User: The target is a GNAT family acetyltransferase from Anaerofustis.

Target sequence: MIIKKADKSDIKELKDIRIKFLKYEFKETIKNNESNIKRELLSYFKEHLNKDFYAYIALEGNKIISSAFISISNMPSGVNFINGKIGTVLNVFTVEDFRRQGIAKKLTEKLIEDASYINLDYIELNSTKEGYELYNKLGFKEIKTNYVPMKYDFNNK

Starting binder: DEEDGGSFAVQVSPDVTLYVIFERDDDNPDLYFLVIFTNDDNPDNDLEGIITRSEFRLLVAFLRSLQ

Predicted starting complex, target first:
């Protein structure tokens, strides 16, 4: 097993592990859009990998068996985010046969270590119940806010 | 017989490697989506698009002739 920061030679495998994650989480939703999602993922990774998107992967042979992604957003500076740079962690996923071996923890630890060098104000994620203990032990804290999240959906008219 | 997706690399000069990633269209098996780039991150060498199976076979044959 090899653990590394992904590079452009890994893009096909990055697409594959993202699709596996989406099918695990949203299997009925991806069904009719899979071809479009695959094309958009390949284009996204080509454009953004190691620029404002990073992936930490575990490889068994030539296949990614575990991943942790981070996307970096730039925004106008504010009192609580002076650098205006926020990281969002996503796609923390390990294929079933390799679960409960501490691989996701190791990848997330490497992600956090590298993120400490790029002047992010913070990194954030949305945790499942199953992931909460892992992220809490890694130093993530539950966000408490008086703001109400809202969405305007352009896909449902 | 043909793969639904894959990747390969071709060394086009001593310092430049061309990467090709391909994905067969789920709805039209005669079409492939391609992503092409080089190891030097030169955006002038980037290419992406949709081609036919026949065009893909010609591309692969040409790239193999460079090795």
């Amino acid at each position: 097993m090899i653990i590394k920061k992904a590079d452009k030679s890994d893009i096909k495998e990055l697409k594959d592990i993202r699709i596996k994650f989406l099918k695990y989480e949203f299997k009925e939703t991806i069904k009719n859009n899979e071809s479009n999602i695959k094309r958009e993922l390949l284009s996204y990774f080509k454009e953004h990998l190691n620029k404002d998107f990073y992936a930490y992967i575990a490889l068994e042979g030539n296949k990614i068996i575990s991943s942790a992604f981070i996307s970096i957003s730039n925004m106008p500076s504010g009192v609580n985010f002076i650098n205006g740079k926020i990281g969002t962690v996503l796609n923390v996923f390990t294929v079933e046969d390799f679960r409960r071996q501490g691989i996701a923890k190791k990848l997330t630890e490497k992600l956090i270590e590298d993120a400490s060098y790029i002047n992010l104000d913070y990194i954030e994620l949305n945790s499942t119940k199953e992931g909460y203990e892992l992220y809490n032990k890694l130093g993530f804290k539950e966000i408490k806010t008086n703001y109400v999240p809202m969405k305007y959906d352009f896909n449902n008219k | 017989d043909e793969e639904d997706g894959g990747s390969f690399a071709v060394q086009v000069s001593p310092d430049v490697t061309l990467y090709v990633i391909f994905e067969r269209d789920d709805d039209n098996p005669d079409l492939y989506f391609l992503v092409i780039f080089t190891n030097d991150d030169n955006p002038d060498n980037d290419l992406e698009g949709i081609i036919t199976r026949s065009e893909f076979r010609l591309l692969v044959a040409f790239l193999r002739s460079l090795q």

Expert: All structures and binding effects discussed here are predicted by computation, not measured in a laboratory.

User: Would changing the binder's D to S at position 26 improve on the starting design, our reference?

Expert: No, it's predicted to be a lateral change. This loop residue gives up a salt bridge with the target's K38, but also stops placing a negative charge near its E34, and still hydrogen-bonds to its S35. The effects may cancel. D26 stays.

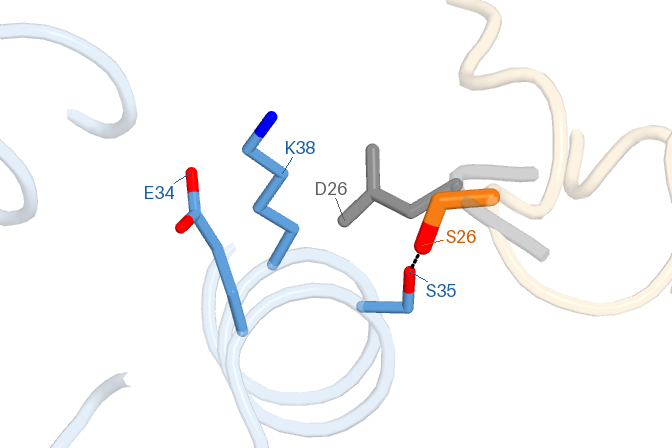
D to S at position 26, with the old side chain gray, the new one orange, and target E34, S35 and K38 blue. The close-ups each come from a single predicted structure, whose polar contacts are dashed; the description keeps to bonds found in a majority of the models.

User: For binding, is I to F at position 50 an upgrade or a downgrade?

Expert: A predicted upgrade. I50, on the binder's fourth strand, has no lasting contact, whereas phenylalanine lies against target R39. Aromatic rings pair well with arginine, which may explain the gain. Binder Y19 also meets target S9, although binder E23 loses target K38. This mutant becomes the reference.

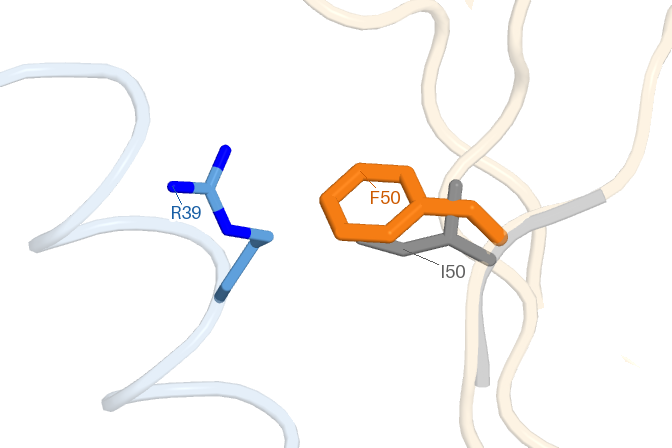
I to F at position 50, with target R39.

User: Does E to L at position 23 give better affinity than the reference has?

Expert: Yes, better predicted affinity. This second-strand position trades a salt bridge with target K15 for packing against target K38, R39 and L42. Lysine and arginine have long nonpolar stems, so leucine plausibly suits this patch despite its charge. L23 is carried forward.

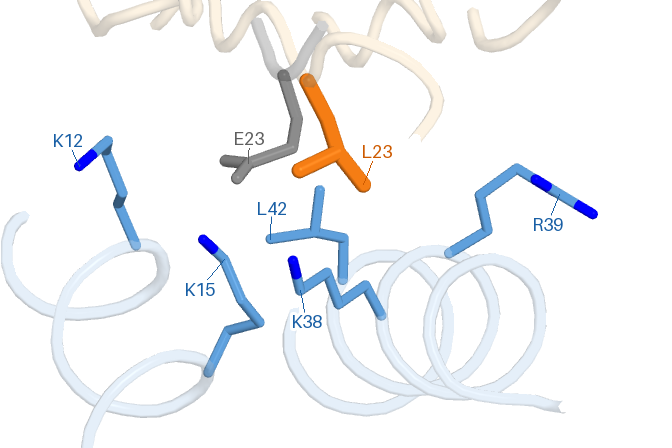
E to L at position 23, with target K15, K38, R39 and L42.

User: Does L to D at position 23 leave binding unchanged?

Expert: No, modelled binding goes down. Aspartate restores the bridge to target K15 but loses leucine's packing, and backbone hydrogen bonds to target S35 and K8 disappear elsewhere. As with glutamate, the charge pair seems worth less than nonpolar contact. L23 stays.

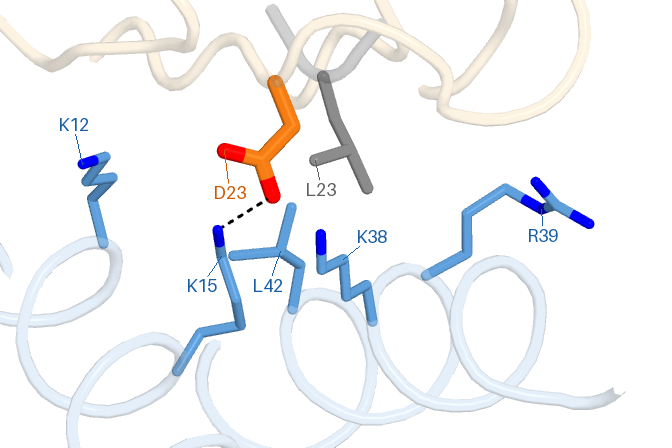
L to D at position 23, with target K15, K38, R39 and L42.

User: Label N to Y at position 45 as gain, loss or neutral.

Expert: A predicted gain. Neither side chain keeps contact with the target from this loop, so any effect is probably indirect. Binder D4 now forms salt bridges with target K15 and K38, though near target D16, while binder D26 loses hydrogen bonds to target S35. The reference now includes Y45.

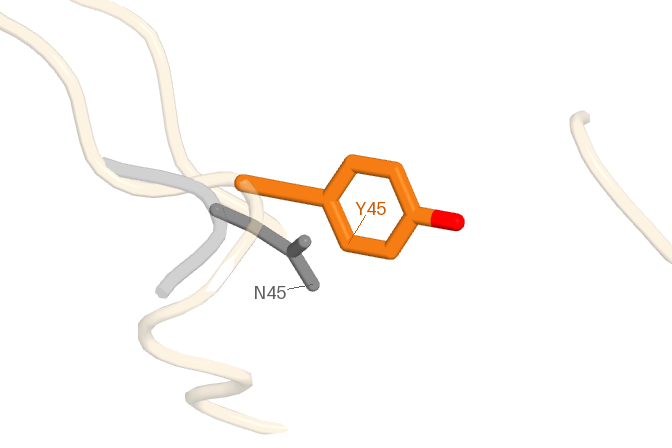
N to Y at position 45, with no target residue close enough to draw.

User: Is A to T at position 9 likely to gain or lose affinity?

Expert: Likely neither; predicted affinity holds. Neither residue engages the target from this spot on the first strand, so the reference keeps A9.

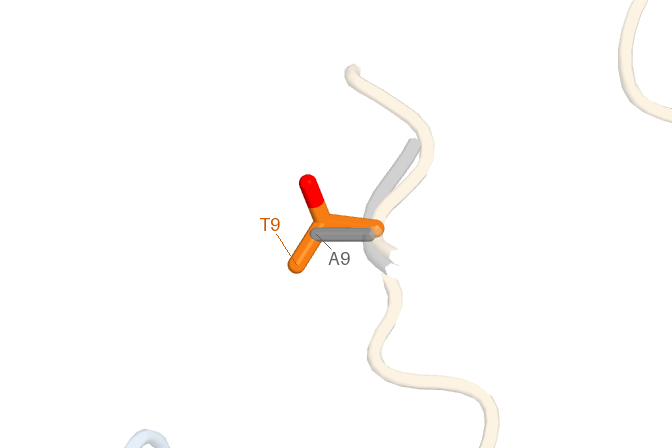
A to T at position 9, with no target residue nearby.

User: With Y45 in place, would L to D at position 23 improve on the reference?

Expert: No, it's a large predicted setback. Aspartate again exchanges leucine's packing for a bridge to target K15. This time binder D4 also loses its bridges to target K15 and K38, perhaps through competition between the acids. Binder D26 picks up target K38, apparently without compensating. L23 remains.

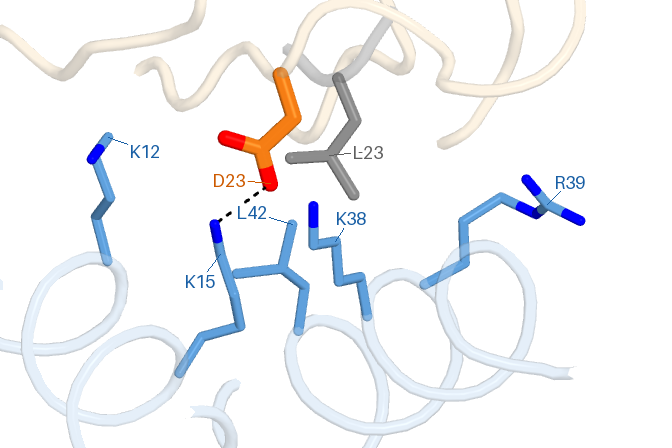
L to D at position 23 in the Y45 design, with target K15, K38, R39 and L42.

User: Is I to F at position 21 an upgrade or a downgrade?

Expert: A steep predicted downgrade. From the second strand, isoleucine rests against target I11, K12 and L42. Phenylalanine keeps I11 and K12 but loses L42, suggesting that a flat ring fits here less well than a branched chain. I21 stays.

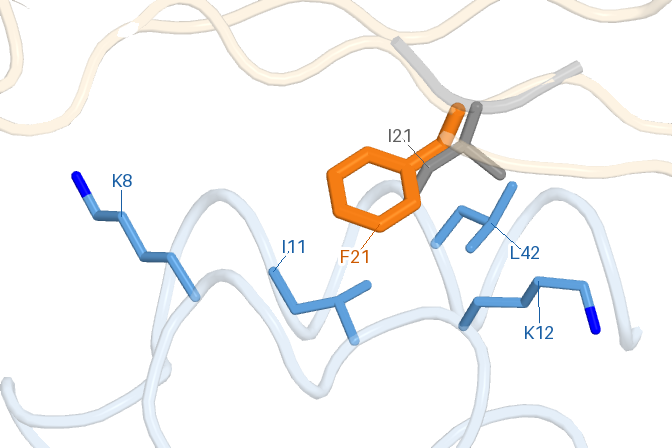
I to F at position 21, with target I11, K12 and L42.

User: Does E to G at position 3 give better affinity?

Expert: No, about equal affinity is expected. This loop position near the binder's N-terminus has no persistent target contact with either residue. E3 is retained.

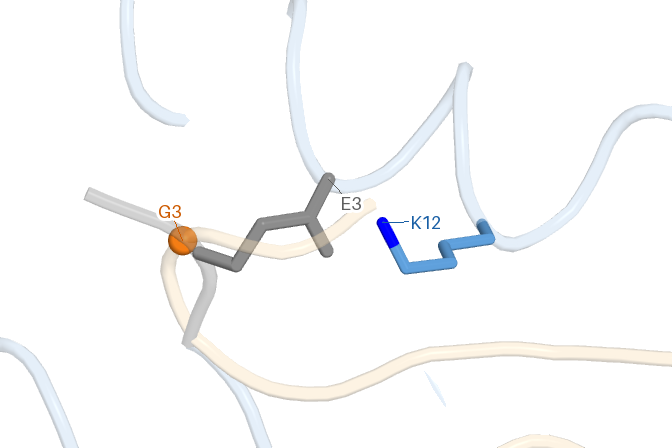
E to G at position 3, with target K12.

User: Together, do G to V at position 6, F to M at 22, V to M at 35 and L to V at 47 leave binding unchanged?

Expert: No, predicted binding goes up. On the third strand, M35 keeps valine's contacts with target L42 and K46 and adds S43. Binder position 6 still just grazes target K12, position 22 stays out of contact, and position 47 loses a faint touch on target K46. Binder L23 shifts from target K38 and R39 toward K15. Methionine's reach may help, but no single change can take the credit. All four enter the reference.

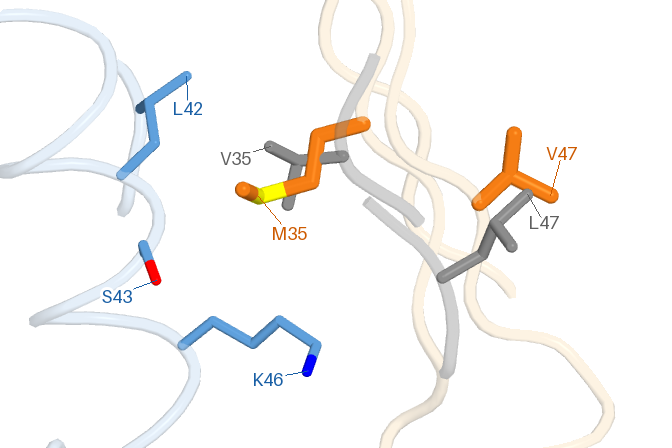
V to M at position 35 and L to V at 47, with target L42, S43 and K46.

User: Is E to T at position 3 a gain, a loss or neutral?

Expert: Neutral, by prediction. In this reference, E3 bridges to target K12 and K63 but also sits near the like-charged target D16. Threonine only brushes K12, so losing attraction and repulsion together may even out. E3 stays.

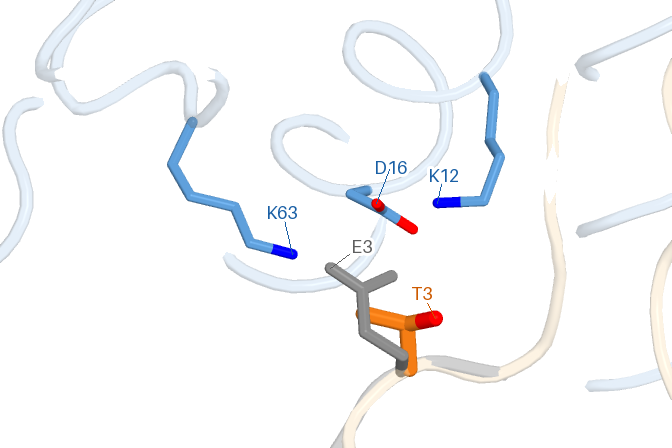
E to T at position 3, with target K12, D16 and K63.

User: Assess whether D to T at position 25 is likely to gain or lose affinity.

Expert: Likely to lose a great deal of predicted affinity. D25 forms a salt bridge from its loop to target R39, which neutral threonine cannot replace. The mutant cannot be placed reliably on the target, so that bridge's importance is an inference. D25 is kept.

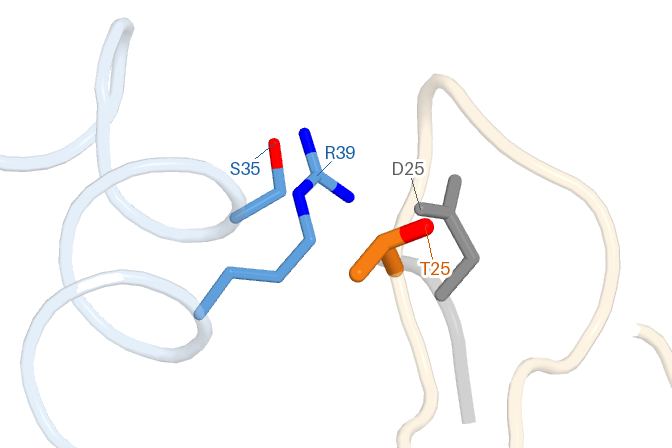
D to T at position 25, with target S35 and R39.

User: Would swapping in G to N at position 5 improve the binder?

Expert: No, a setback is predicted. Both residues merely skim target K12 from the first strand, so the contacts don't explain the drop. G5 stays.

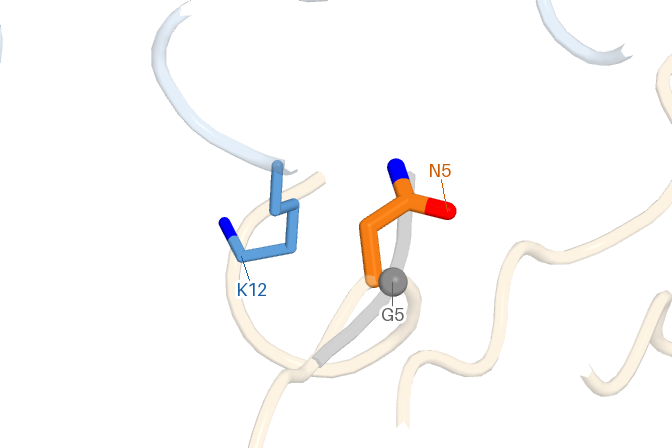
G to N at position 5, with target K12.

User: Is D to L at position 41 an upgrade or a downgrade?

Expert: A computed downgrade. This loop aspartate pairs with target K8 and K51, whereas leucine finds no stable partner. A new bridge from binder E48 to target K46 apparently falls short of replacing them. D41 remains.

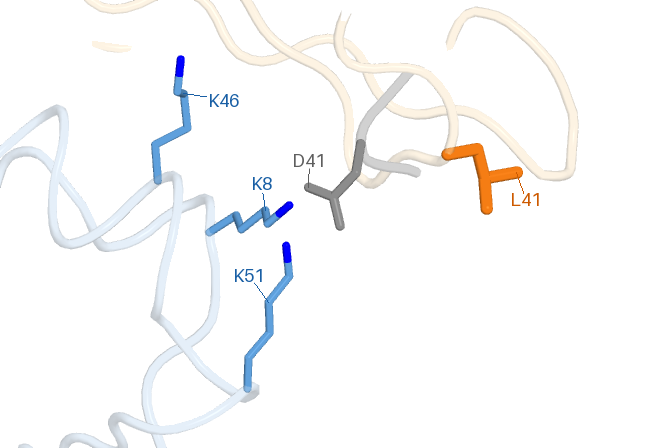
D to L at position 41, with target K8, K46 and K51.

User: Does combining D to Y at position 4, V to T at 6, L to W at 23 and T to Q at 38 give better affinity?

Expert: No, much poorer predicted affinity, with no dependable bound arrangement. Tyrosine removes the charge that binder D4 offers target K15 and K38, and tryptophan may crowd the site L23 fills against target K12, K15 and L42. Binder V6's light touch on target K12 and T38's backbone hydrogen bond to target K8 could also suffer. The blame cannot be divided, and none is kept.

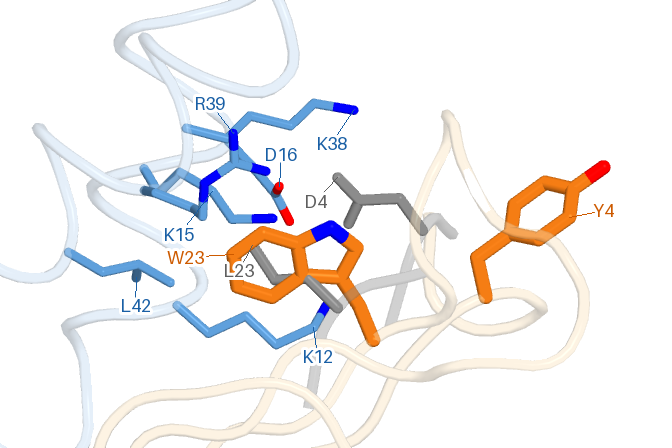
L to W at position 23 and D to Y at 4, with target K12, K15, D16, K38, R39 and L42.

User: Does F to E at position 37 leave binding unchanged?

Expert: No, predicted binding falls sharply, and the mutant's placement is uncertain. On the third strand, F37 nestles against target K8, I11 and K46. Although lysines flank it, the site probably needs a nonpolar surface covering their stems and I11. F37 stays.

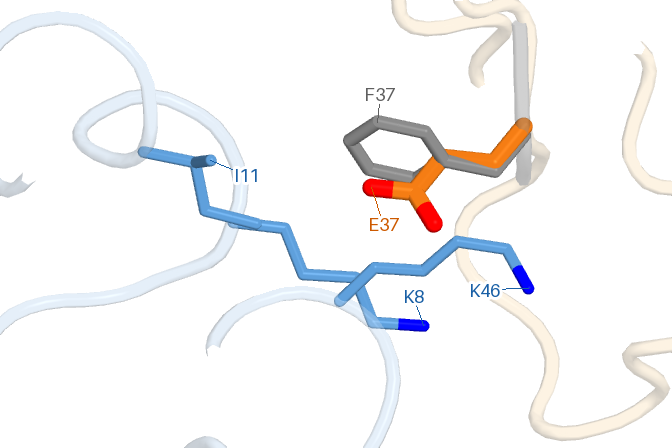
F to E at position 37, laid onto the reference's pose, with target K8, I11 and K46.

User: Label M to T at position 35 as gain, loss or neutral.

Expert: A predicted loss. Methionine spans target L42, S43 and K46, while the shorter, more polar threonine reaches only L42. New bridges from binder D4 and E48 to target K12 and K46 don't appear to make up for that. M35 stays.

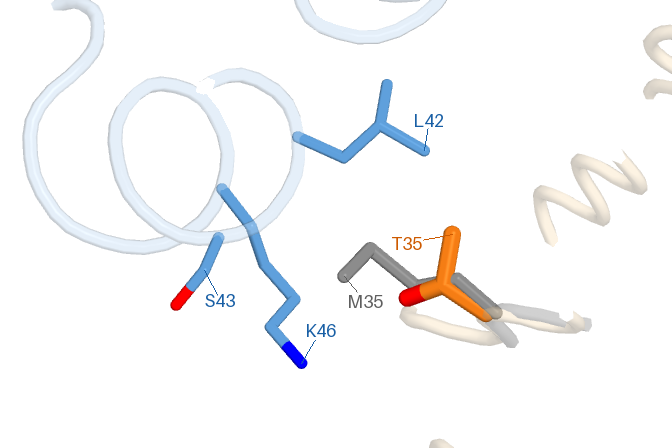
M to T at position 35, with target L42, S43 and K46.

User: Is M to W at position 35 likely to gain or lose affinity?

Expert: Likely to lose heavily, as modelled. Tryptophan contacts target L42 and K46 but not S43. Binder I21 also loses target L42, and binder D25 loses its bridge to target R39, suggesting that the bulky ring pries neighboring contacts apart. M35 is retained.

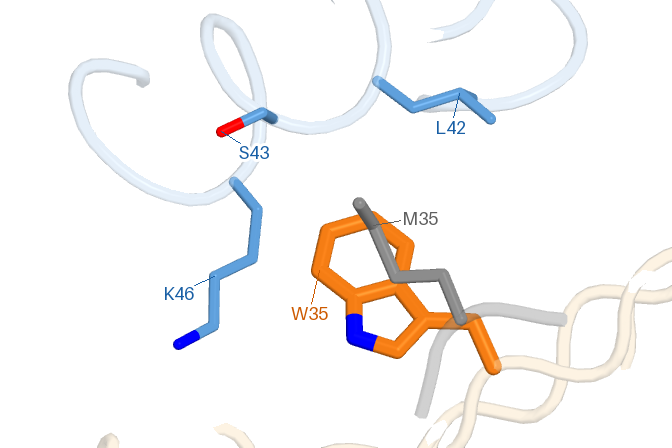
M to W at position 35, with target L42, S43 and K46.

User: Would a mutant with D to E at position 4, V to S at 6, M to V at 35 and F to W at 37 improve on the reference?

Expert: No, it's a major predicted setback. W37 preserves phenylalanine's packing and adds a hydrogen bond to the backbone of target K8. However, binder E4 loses the bridges to target K15 and K38, S6 leaves target K12, and V35 misses target S43. Binder D41 also loses target K51. No single change is isolated as the cause, and the reference stands.

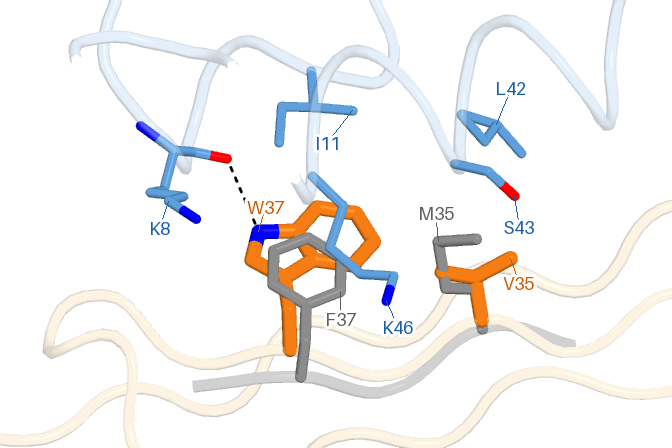
F to W at position 37 and M to V at 35, with target K8, I11, L42, S43 and K46.

User: Which design is best overall, and what does this target want?

Expert: The best carries V6, M22, L23, M35, Y45, V47 and F50. It is predicted to bind far better than the starting design, with a confidently modelled interface.

Its sequence: DEEDGVSFAVQVSPDVTLYVIMLRDDDNPDLYFLMIFTNDDNPDYDVEGFITRSEFRLLVAFLRSLQ

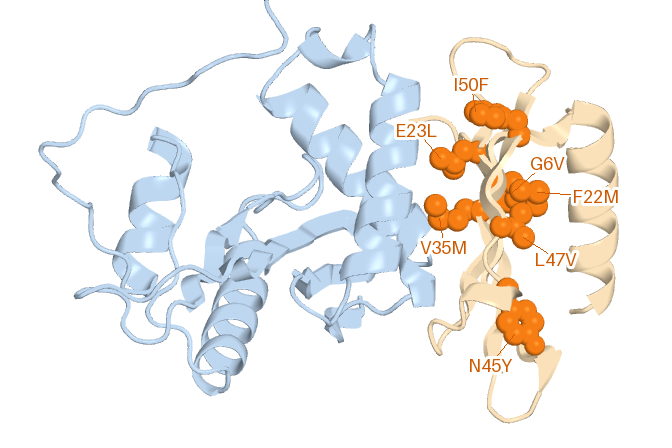
The final complex, with the target pale blue, the binder pale orange, and side chains that differ from the start as orange spheres.

The predictions favor nonpolar side chains on the binder's strands, covering target I11, L42 and the surrounding lysine and arginine stems. That means branched chains at binder positions 21 and 23, flexible methionine at 35, and phenylalanine at 37 and 50, with F33 also resting on target R39 and L42. Around this core they favor loop acids: binder D25 for target R39, D41 for target K8 and K51, and possibly D4 for target K15 and K38. Binder Y45 is favored without direct contact, while positions 3, 9 and 26 tolerate the changes tried.

The predictions argue against acids at binder positions 23 and 37, however positive the target looks there. They also disfavor phenylalanine at 21, threonine or tryptophan at 35, asparagine at 5, and removing the charge at 25 or 41.